A binder for this site on a sulfotransferase family 2 domain-containing protein from Alphaproteobacteria faces a mixed surface. Aromatic rings and a methionine offer nonpolar contact, while charged side chains, amides and exposed backbone need polar partners if they are to give up water. All structures and binding outcomes here are computed, not measured.

Target sequence: MISHPHKTIFVHIPKCGGQSIESCFLEDLGLDWESRAPLLLRPNKNPRNGPPRLAHLCAREYIQYWYATPEMFASYYTFALLRDPVDRALSIYNYLAPKRYGRRISFDRFLGTWLPEQLGKAGRAETRGRKFYFVRPQVDFVLDANGEVMVQDLILLDRLADHYPRIAAKAGLRSPLGHQNKSTKTVTRKDLTPAHHDAIREMYAADFDLIARQVQQNSTPDHG

Starting minibinder: MKKKFLLLKAEDEDEMLKYGLSKISGKSDKEIEKVKEKLKEKMEAHLKRRGLKIKSIDFEIIEL

The two are predicted to dock like this:
Amino acid sequence: MISHPHKTIFVHIPKCGGQSIESCFLEDLGLDWESRAPLLLRPNKNPRNGPPRLAHLCAREYIQYWYATPEMFASYYTFALLRDPVDRALSIYNYLAPKRYGRRISFDRFLGTWLPEQLGKAGRAETRGRKFYFVRPQVDFVLDANGEVMVQDLILLDRLADHYPRIAAKAGLRSPLGHQNKSTKTVTRKDLTPAHHDAIREMYAADFDLIARQVQQNSTPDHG
Amino acid sequence: MKKKFLLLKAEDEDEMLKYGLSKISGKSDKEIEKVKEKLKEKMEAHLKRRGLKIKSIDFEIIEL
């Protein structure tokens, strides 16, 4: 999401709670979901022009596709939400896992077969499919080619309420943080075995490393 | 010190907004007109590589 009136770029990592942030910016501009296009919250049919949903542009892709200049990206407030990779994998499963005869595939088949297959589509944009962009690692959204973070703030989703006053001040947001949407859940954290945790840690190892670094850096809540 | 820039705002055929920027601090009005033409050419080339054309353009002088 990019808001020129707020001079702000929100790198929306799928399944990291980004809809609550986008709703704040829409409300602040007097927009709704039907009128969201000014925030670059749009479908895209051209794989040479971005992901199938421009809401899910990586930080680098804003510059690469000229949706922002390098100078805009440097001068704007830039941030992303990170989520615990286990909780994100559960959210992906409950939203996106394939259904057969009205039932989702087992969580074992999701972790053992389906998710690795989607992650293996990281190659050319033309072959990725729509579901790849929901499952790709969080690091892909926020790191440059050298592995350096490209956004000014990385905020953990479970600490969002503590950090929102500072986010709102930097972005010039007037709207309060709304309630998070709850989805119907068929698998929850209590249903996970040690083998499930090990599989998620292997597939999303870089995300665990990134989050561990942010926990060490962000020990004090931001109440600005 | 803030620097002066020429901002190009282009709308492509899909009505997506694209941005280009060039530094113009210390340039004359004639030099700025040449910068406009070059920046438009770069935007046209960028969009052409994606199979797109410029639908509309606008220029604005900004400070960063």

Every mutation is in the binder, and each candidate is built on the incumbent, the best design so far.

Q: Binder Leu7 rests on target Met72, while binder Arg50 hydrogen-bonds to target Asn46 and Arg48 and lies against Tyr65. Is L7I with R50I predicted to bind more tightly than the incumbent?

A: No, far less tightly. Ile7 finds no stable contact, and Ile50 gives up target Tyr65 and the bond to Arg48's backbone. Short, branched isoleucine probably lacks arginine's reach and polar tip.

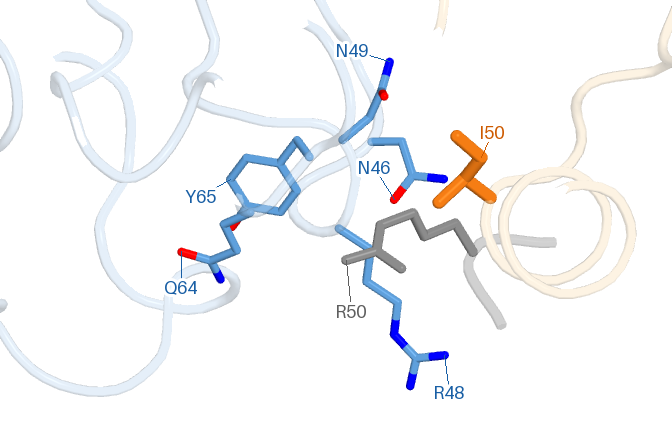
R50I near target Asn46, Arg48 and Tyr65, with the old side chain gray, the new one orange and target residues blue. These views use one predicted model apiece and draw its polar contacts as dashes; only those that persist from model to model count as bonds in the text.

Q: Binder Asp12 grazes target Asn49. Tyr19, on the binder's second strand, hydrogen-bonds to target His4, contacts Tyr67 and Met72, and pairs backbones with Trp66. Would D12Q with Y19R hurt binding?

A: Yes, it is predicted to hurt badly, and no reliable complex emerges. Arginine may be unable to replace a ring in this largely nonpolar spot.

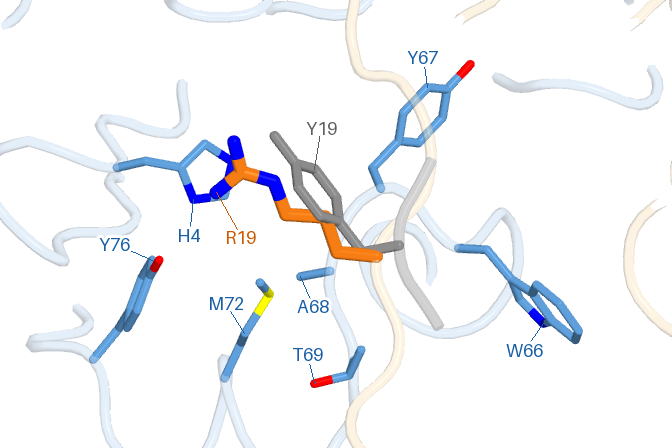
Y19R overlaid on the incumbent's pose, near target His4, Tyr67 and Met72.

Q: Besides Tyr19's contacts, the same binder strand sets Leu21 against target Thr69 and Glu71. Does Y19D with L21R leave predicted binding better or worse?

A: Much worse, with no trustworthy placement. Arginine could in principle pair with target Glu71, but replacing both side chains with charges probably costs too much nonpolar contact.

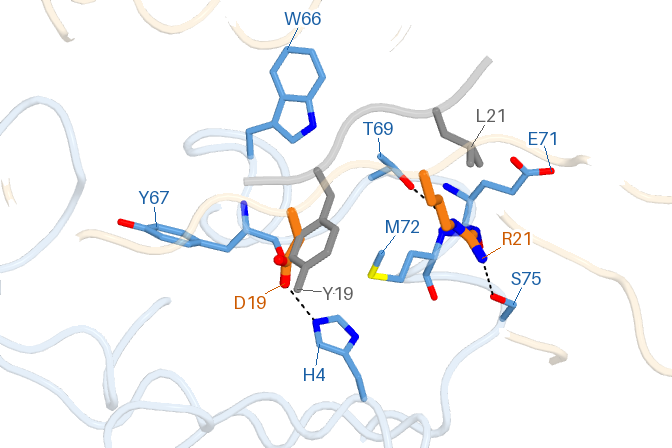
Y19D and L21R near target His4, Tyr67, Glu71 and Met72.

Q: Binder Lys18 hydrogen-bonds to target Asn49 and Tyr65's backbone and lies along Trp66 and Tyr67, while binder Leu7 and Tyr19 share target Met72. Claim: L7V, K18E and Y19R together improve binding. Agree or disagree?

A: Disagree; predicted binding is far poorer and the pose is uncertain. Glutamate cannot donate lysine's hydrogen bonds, which may compound the loss of the tyrosine.

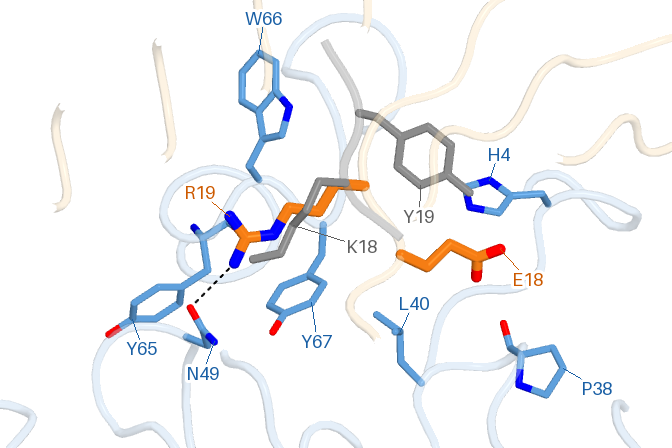
Y19R and K18E near target His4, Asn49, Tyr65 and Tyr67.

Q: Binder Phe5 and Arg49 only brush target Glu71 and Arg48, respectively, whereas binder Tyr19 sits against target His4, Tyr67 and Met72. Do F5M, Y19R and R49D give better affinity?

A: No, modelled affinity is much poorer, without a dependable pose. Y19R recurs in losses with different companions, making it the likely cause, though it is never tested alone.

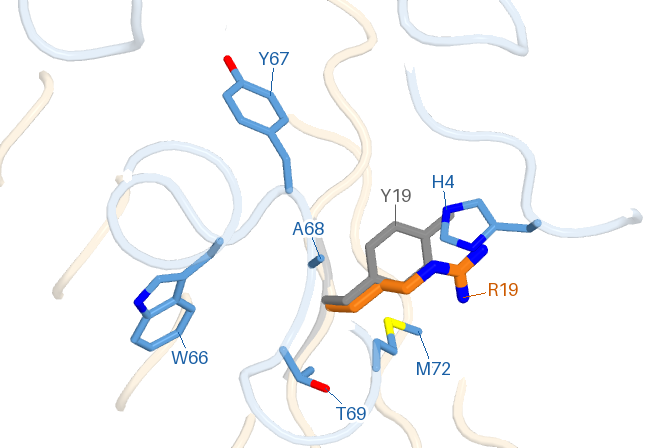
Y19R overlaid on the incumbent's pose, beside target His4, Trp66, Tyr67 and Met72.

Q: Binder Asp14 makes a backbone hydrogen bond with target Arg42, and binder Lys18 and Arg50 both reach target Tyr65. Should D14N with K18T and R50H count as gaining binding?

A: No, a large loss is predicted, and the binder cannot be placed reliably. Threonine and histidine may be too short to preserve the hydrogen bonds around target Tyr65 and Arg48.

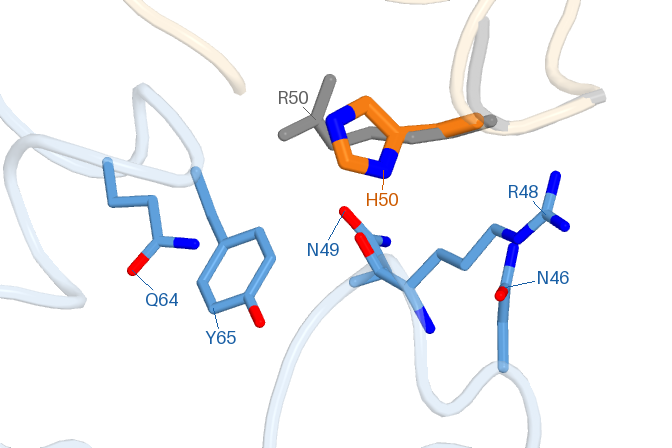
R50H overlaid on the incumbent's pose, near target Arg48, Asn49 and Tyr65.

Q: Binder Leu7 touches target Met72, and binder Glu15 has a backbone hydrogen bond with target Arg42. Is L7I with E15Y expected to bind more tightly?

A: No, much less tightly. Ile7 still meets target Met72, but Tyr15 only skims Arg42. Losing the bond and a negative charge near that arginine may matter, although L7I could contribute.

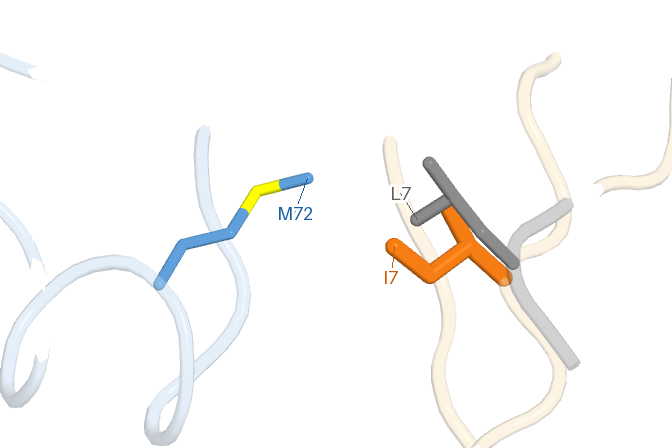
L7I beside target Met72.

Q: Binder Asp14 bonds to target Arg42, binder Lys18 bonds to target Asn49 and Tyr65, and binder Lys42 grazes target Trp66. Would D14E, K18P and K42I hurt binding?

A: Yes, severely in the prediction, which finds no convincing pose. Proline lacks a backbone NH and may distort the strand that pairs with target Trp66.

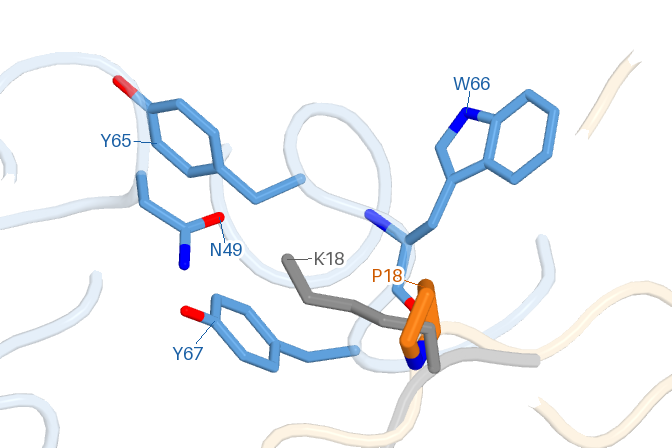
K18P overlaid on the incumbent's pose, near target Asn49, Tyr65, Trp66 and Tyr67.

Q: Met43, in the binder's helix, leans on target Trp66, and the binder's terminal Leu64 leans on target Glu71. Does M43I with L64F leave predicted binding better or worse?

A: Worse. Ile43 keeps its contact, but Phe64 moves to target Lys7 and Ser75. Hydrogen bonds to target Arg42 and Arg48 vanish elsewhere, suggesting that the binder shifts.

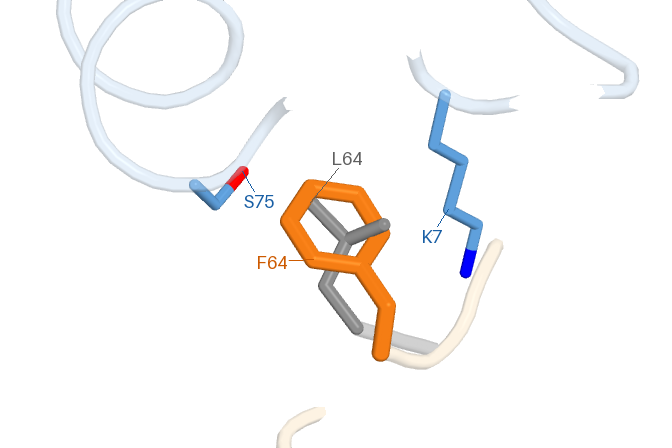
L64F near target Lys7 and Ser75, with the old binder overlaid on the new pose.

Q: On the second strand, binder Met16 contacts target Arg42, Leu54 and Tyr67, binder Leu17 skims target Trp66 and Tyr67, and binder Lys18 bonds to target Asn49 and Tyr65. Claim: M16L, L17N and K18H together improve binding. Agree or disagree?

A: Agree, predicted binding improves, and this candidate becomes the incumbent. Leu16 retains target Arg42 and Leu54, while Asn17 stays marginal. His18 keeps the bond to target Tyr65's backbone and touches Tyr67, plausibly because it combines a donor with a ring. Binder Arg50 gains bonds to target Asn49 and Tyr65, although binder Glu15 loses its bond. No single mutation can be credited.

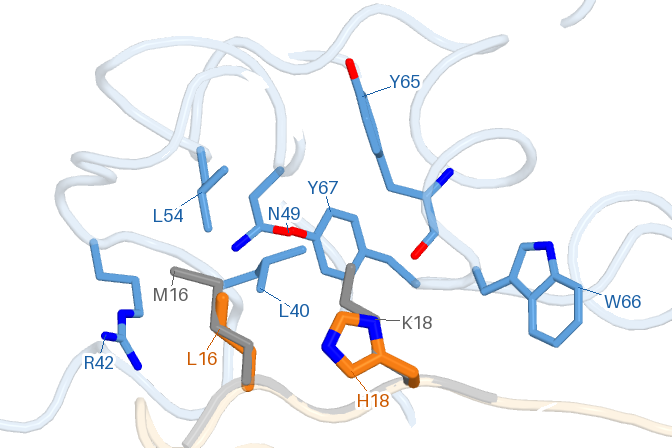
M16L and K18H near target Arg42, Leu54, Tyr65 and Tyr67.

Q: Binder Leu16 sits against target Arg42 and Leu54, binder Gly20 brushes target Thr69, and binder Arg50 bonds to target Arg48, Asn49 and Tyr65. Do L16Q, G20L and R50M give better affinity?

A: No, predicted affinity is far poorer, with no reliable pose. Methionine cannot reproduce arginine's side-chain bonds, glutamine brings polarity to a nonpolar contact, and leucine may crowd position 20.

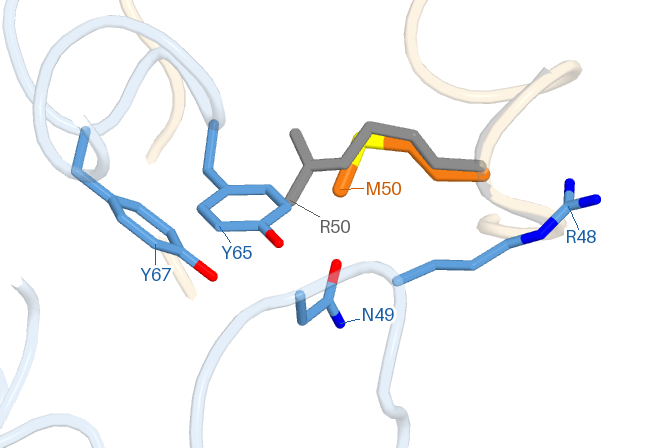
R50M overlaid on the incumbent's pose, near target Arg48, Asn49 and Tyr65.

Q: Binder Asp12 has no lasting target contact, and binder Leu21 touches target Thr69 and Glu71. Should D12N with L21M count as gaining binding?

A: Yes, a gain is predicted, and both mutations enter the incumbent. Asn12 bonds to target Asn49, and Met21 additionally reaches target Met72. Binder Asp14 gains bonds to target Asn46 and Asn49, and binder Phe5 settles on target Glu71, while binder Arg50 loses its bonds to target Asn49 and Tyr65. An amide's ability to donate and methionine's flexible length may both help.

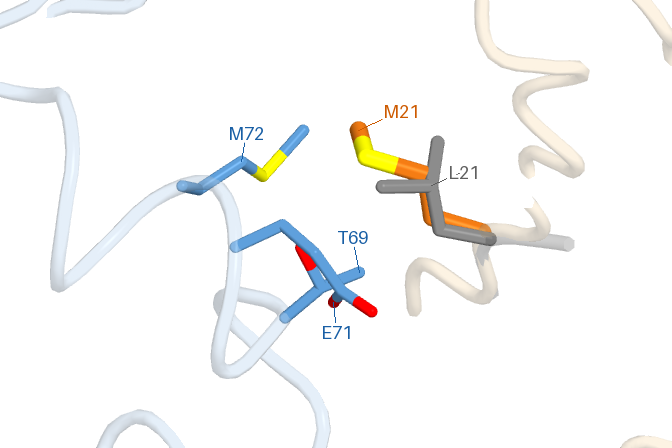
L21M beside target Thr69, Glu71 and Met72.

Q: Binder Phe5, Asn12 and Arg50 meet target Glu71, Asn49 and Tyr65, respectively. Are F5Y, N12Y and R50W together predicted to bind more tightly?

A: No, far less tightly. Both tyrosines keep their predecessors' contacts, but Trp50 trades target Tyr65 for Arg48, and binder Asp14 loses its bonds to the target asparagines. The added bulk may disrupt that polar network.

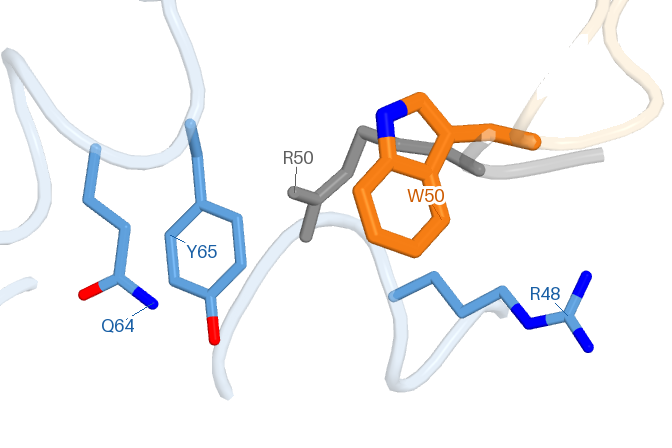
R50W near target Arg48, Gln64 and Tyr65.

Q: Binder Asn12 bonds to target Asn49, binder Leu16 contacts target Arg42, Asn49, Leu54 and Tyr67, and binder Arg50 rests on target Tyr65. Would N12H, L16I and R50Q hurt binding?

A: Yes, the modelled loss is large. His12 disengages, Ile16 loses target Asn49 and Leu54, and Gln50 moves to target Arg48. Hydrogen bonds from binder Asp14 and His18 also disappear, suggesting that side-chain shape matters throughout this region.

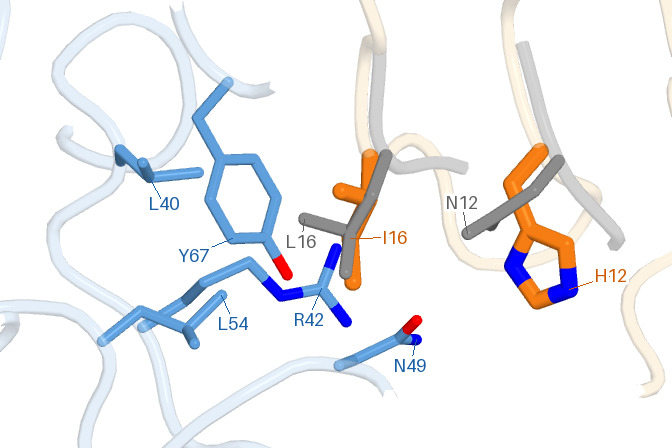
L16I and N12H near target Arg42, Asn49, Leu54 and Tyr67.

Q: Binder Leu16 lies among target Arg42, Asn49, Leu54 and Tyr67, and binder Met21 spans target Thr69, Glu71 and Met72. Does L16M with M21L leave predicted binding better or worse?

A: Much worse. With these starting residues restored, Leu21 misses target Met72 and binder Phe5 leaves target Glu71. Yet Met16 adds target Asn44 and hydrogen bonds appear elsewhere, so contacts alone do not explain the size of the drop.

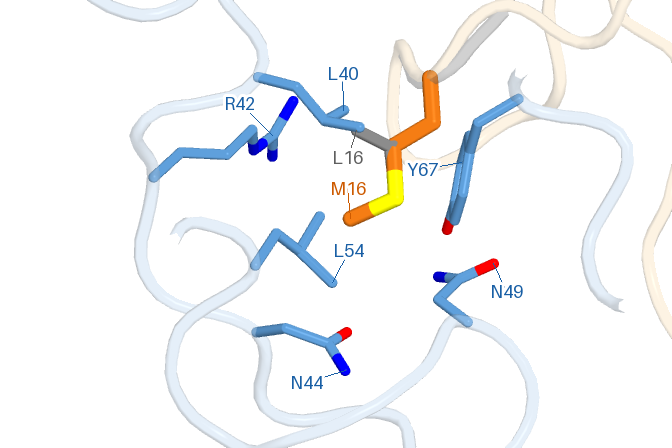
L16M near target Arg42, Asn44, Leu54 and Tyr67.

Q: Binder Gly20 grazes target Thr69, and binder His46 both touches and hydrogen-bonds to target Trp66. Claim: G20A with H46F improves binding. Agree or disagree?

A: Agree, it is predicted to bind better and becomes the incumbent. Ala20 meets target Trp66, while Phe46 gives up the hydrogen bond but contacts both Trp66 and Tyr65. Fuller nonpolar cover of these rings probably helps, though the mutations are not separated.

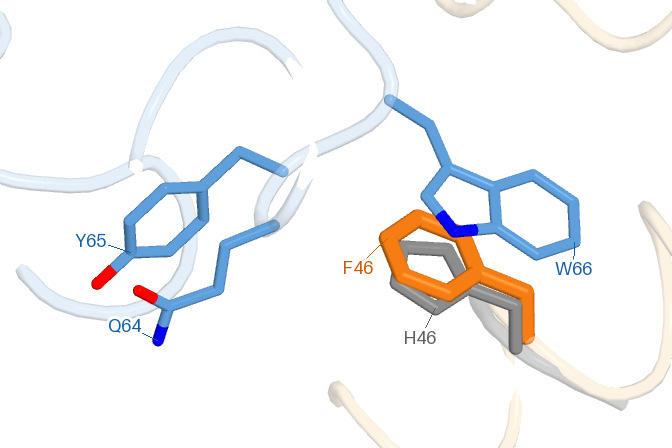
H46F beside target Tyr65 and Trp66.

This last candidate is the overall best, carrying D12N, M16L, L17N, K18H, G20A, L21M and H46F. Its modelled interface is confident, and it is predicted to bind far better than the start.

Final sequence: MKKKFLLLKAENEDELNHYAMSKISGKSDKEIEKVKEKLKEKMEAFLKRRGLKIKSIDFEIIEL

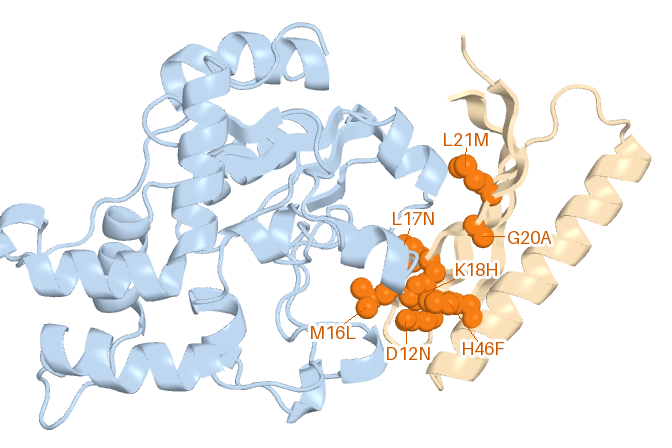
The final complex, with the target pale blue, the binder pale orange and the changed side chains as orange spheres.

The predictions favor a binder strand paired with target Trp66, with Tyr19 against target His4, Tyr67 and Met72. Along that strand they favor leucine at 16, a ring that can donate a hydrogen bond at 18, small alanine at 20 and flexible methionine at 21. From the binder's helix, nonpolar Met43 and Phe46 cover target Trp66, and long, polar Arg50 lies along target Tyr65. Binder Asn12 and Asp14 supply compact hydrogen-bonding partners for the target's loop around Asn46 and Asn49.

The predictions disfavor a charge at binder position 19, glutamate, threonine or proline at 18, and every tested replacement of Arg50. Because the mutations always come in groups, these preferences are inferences from combinations.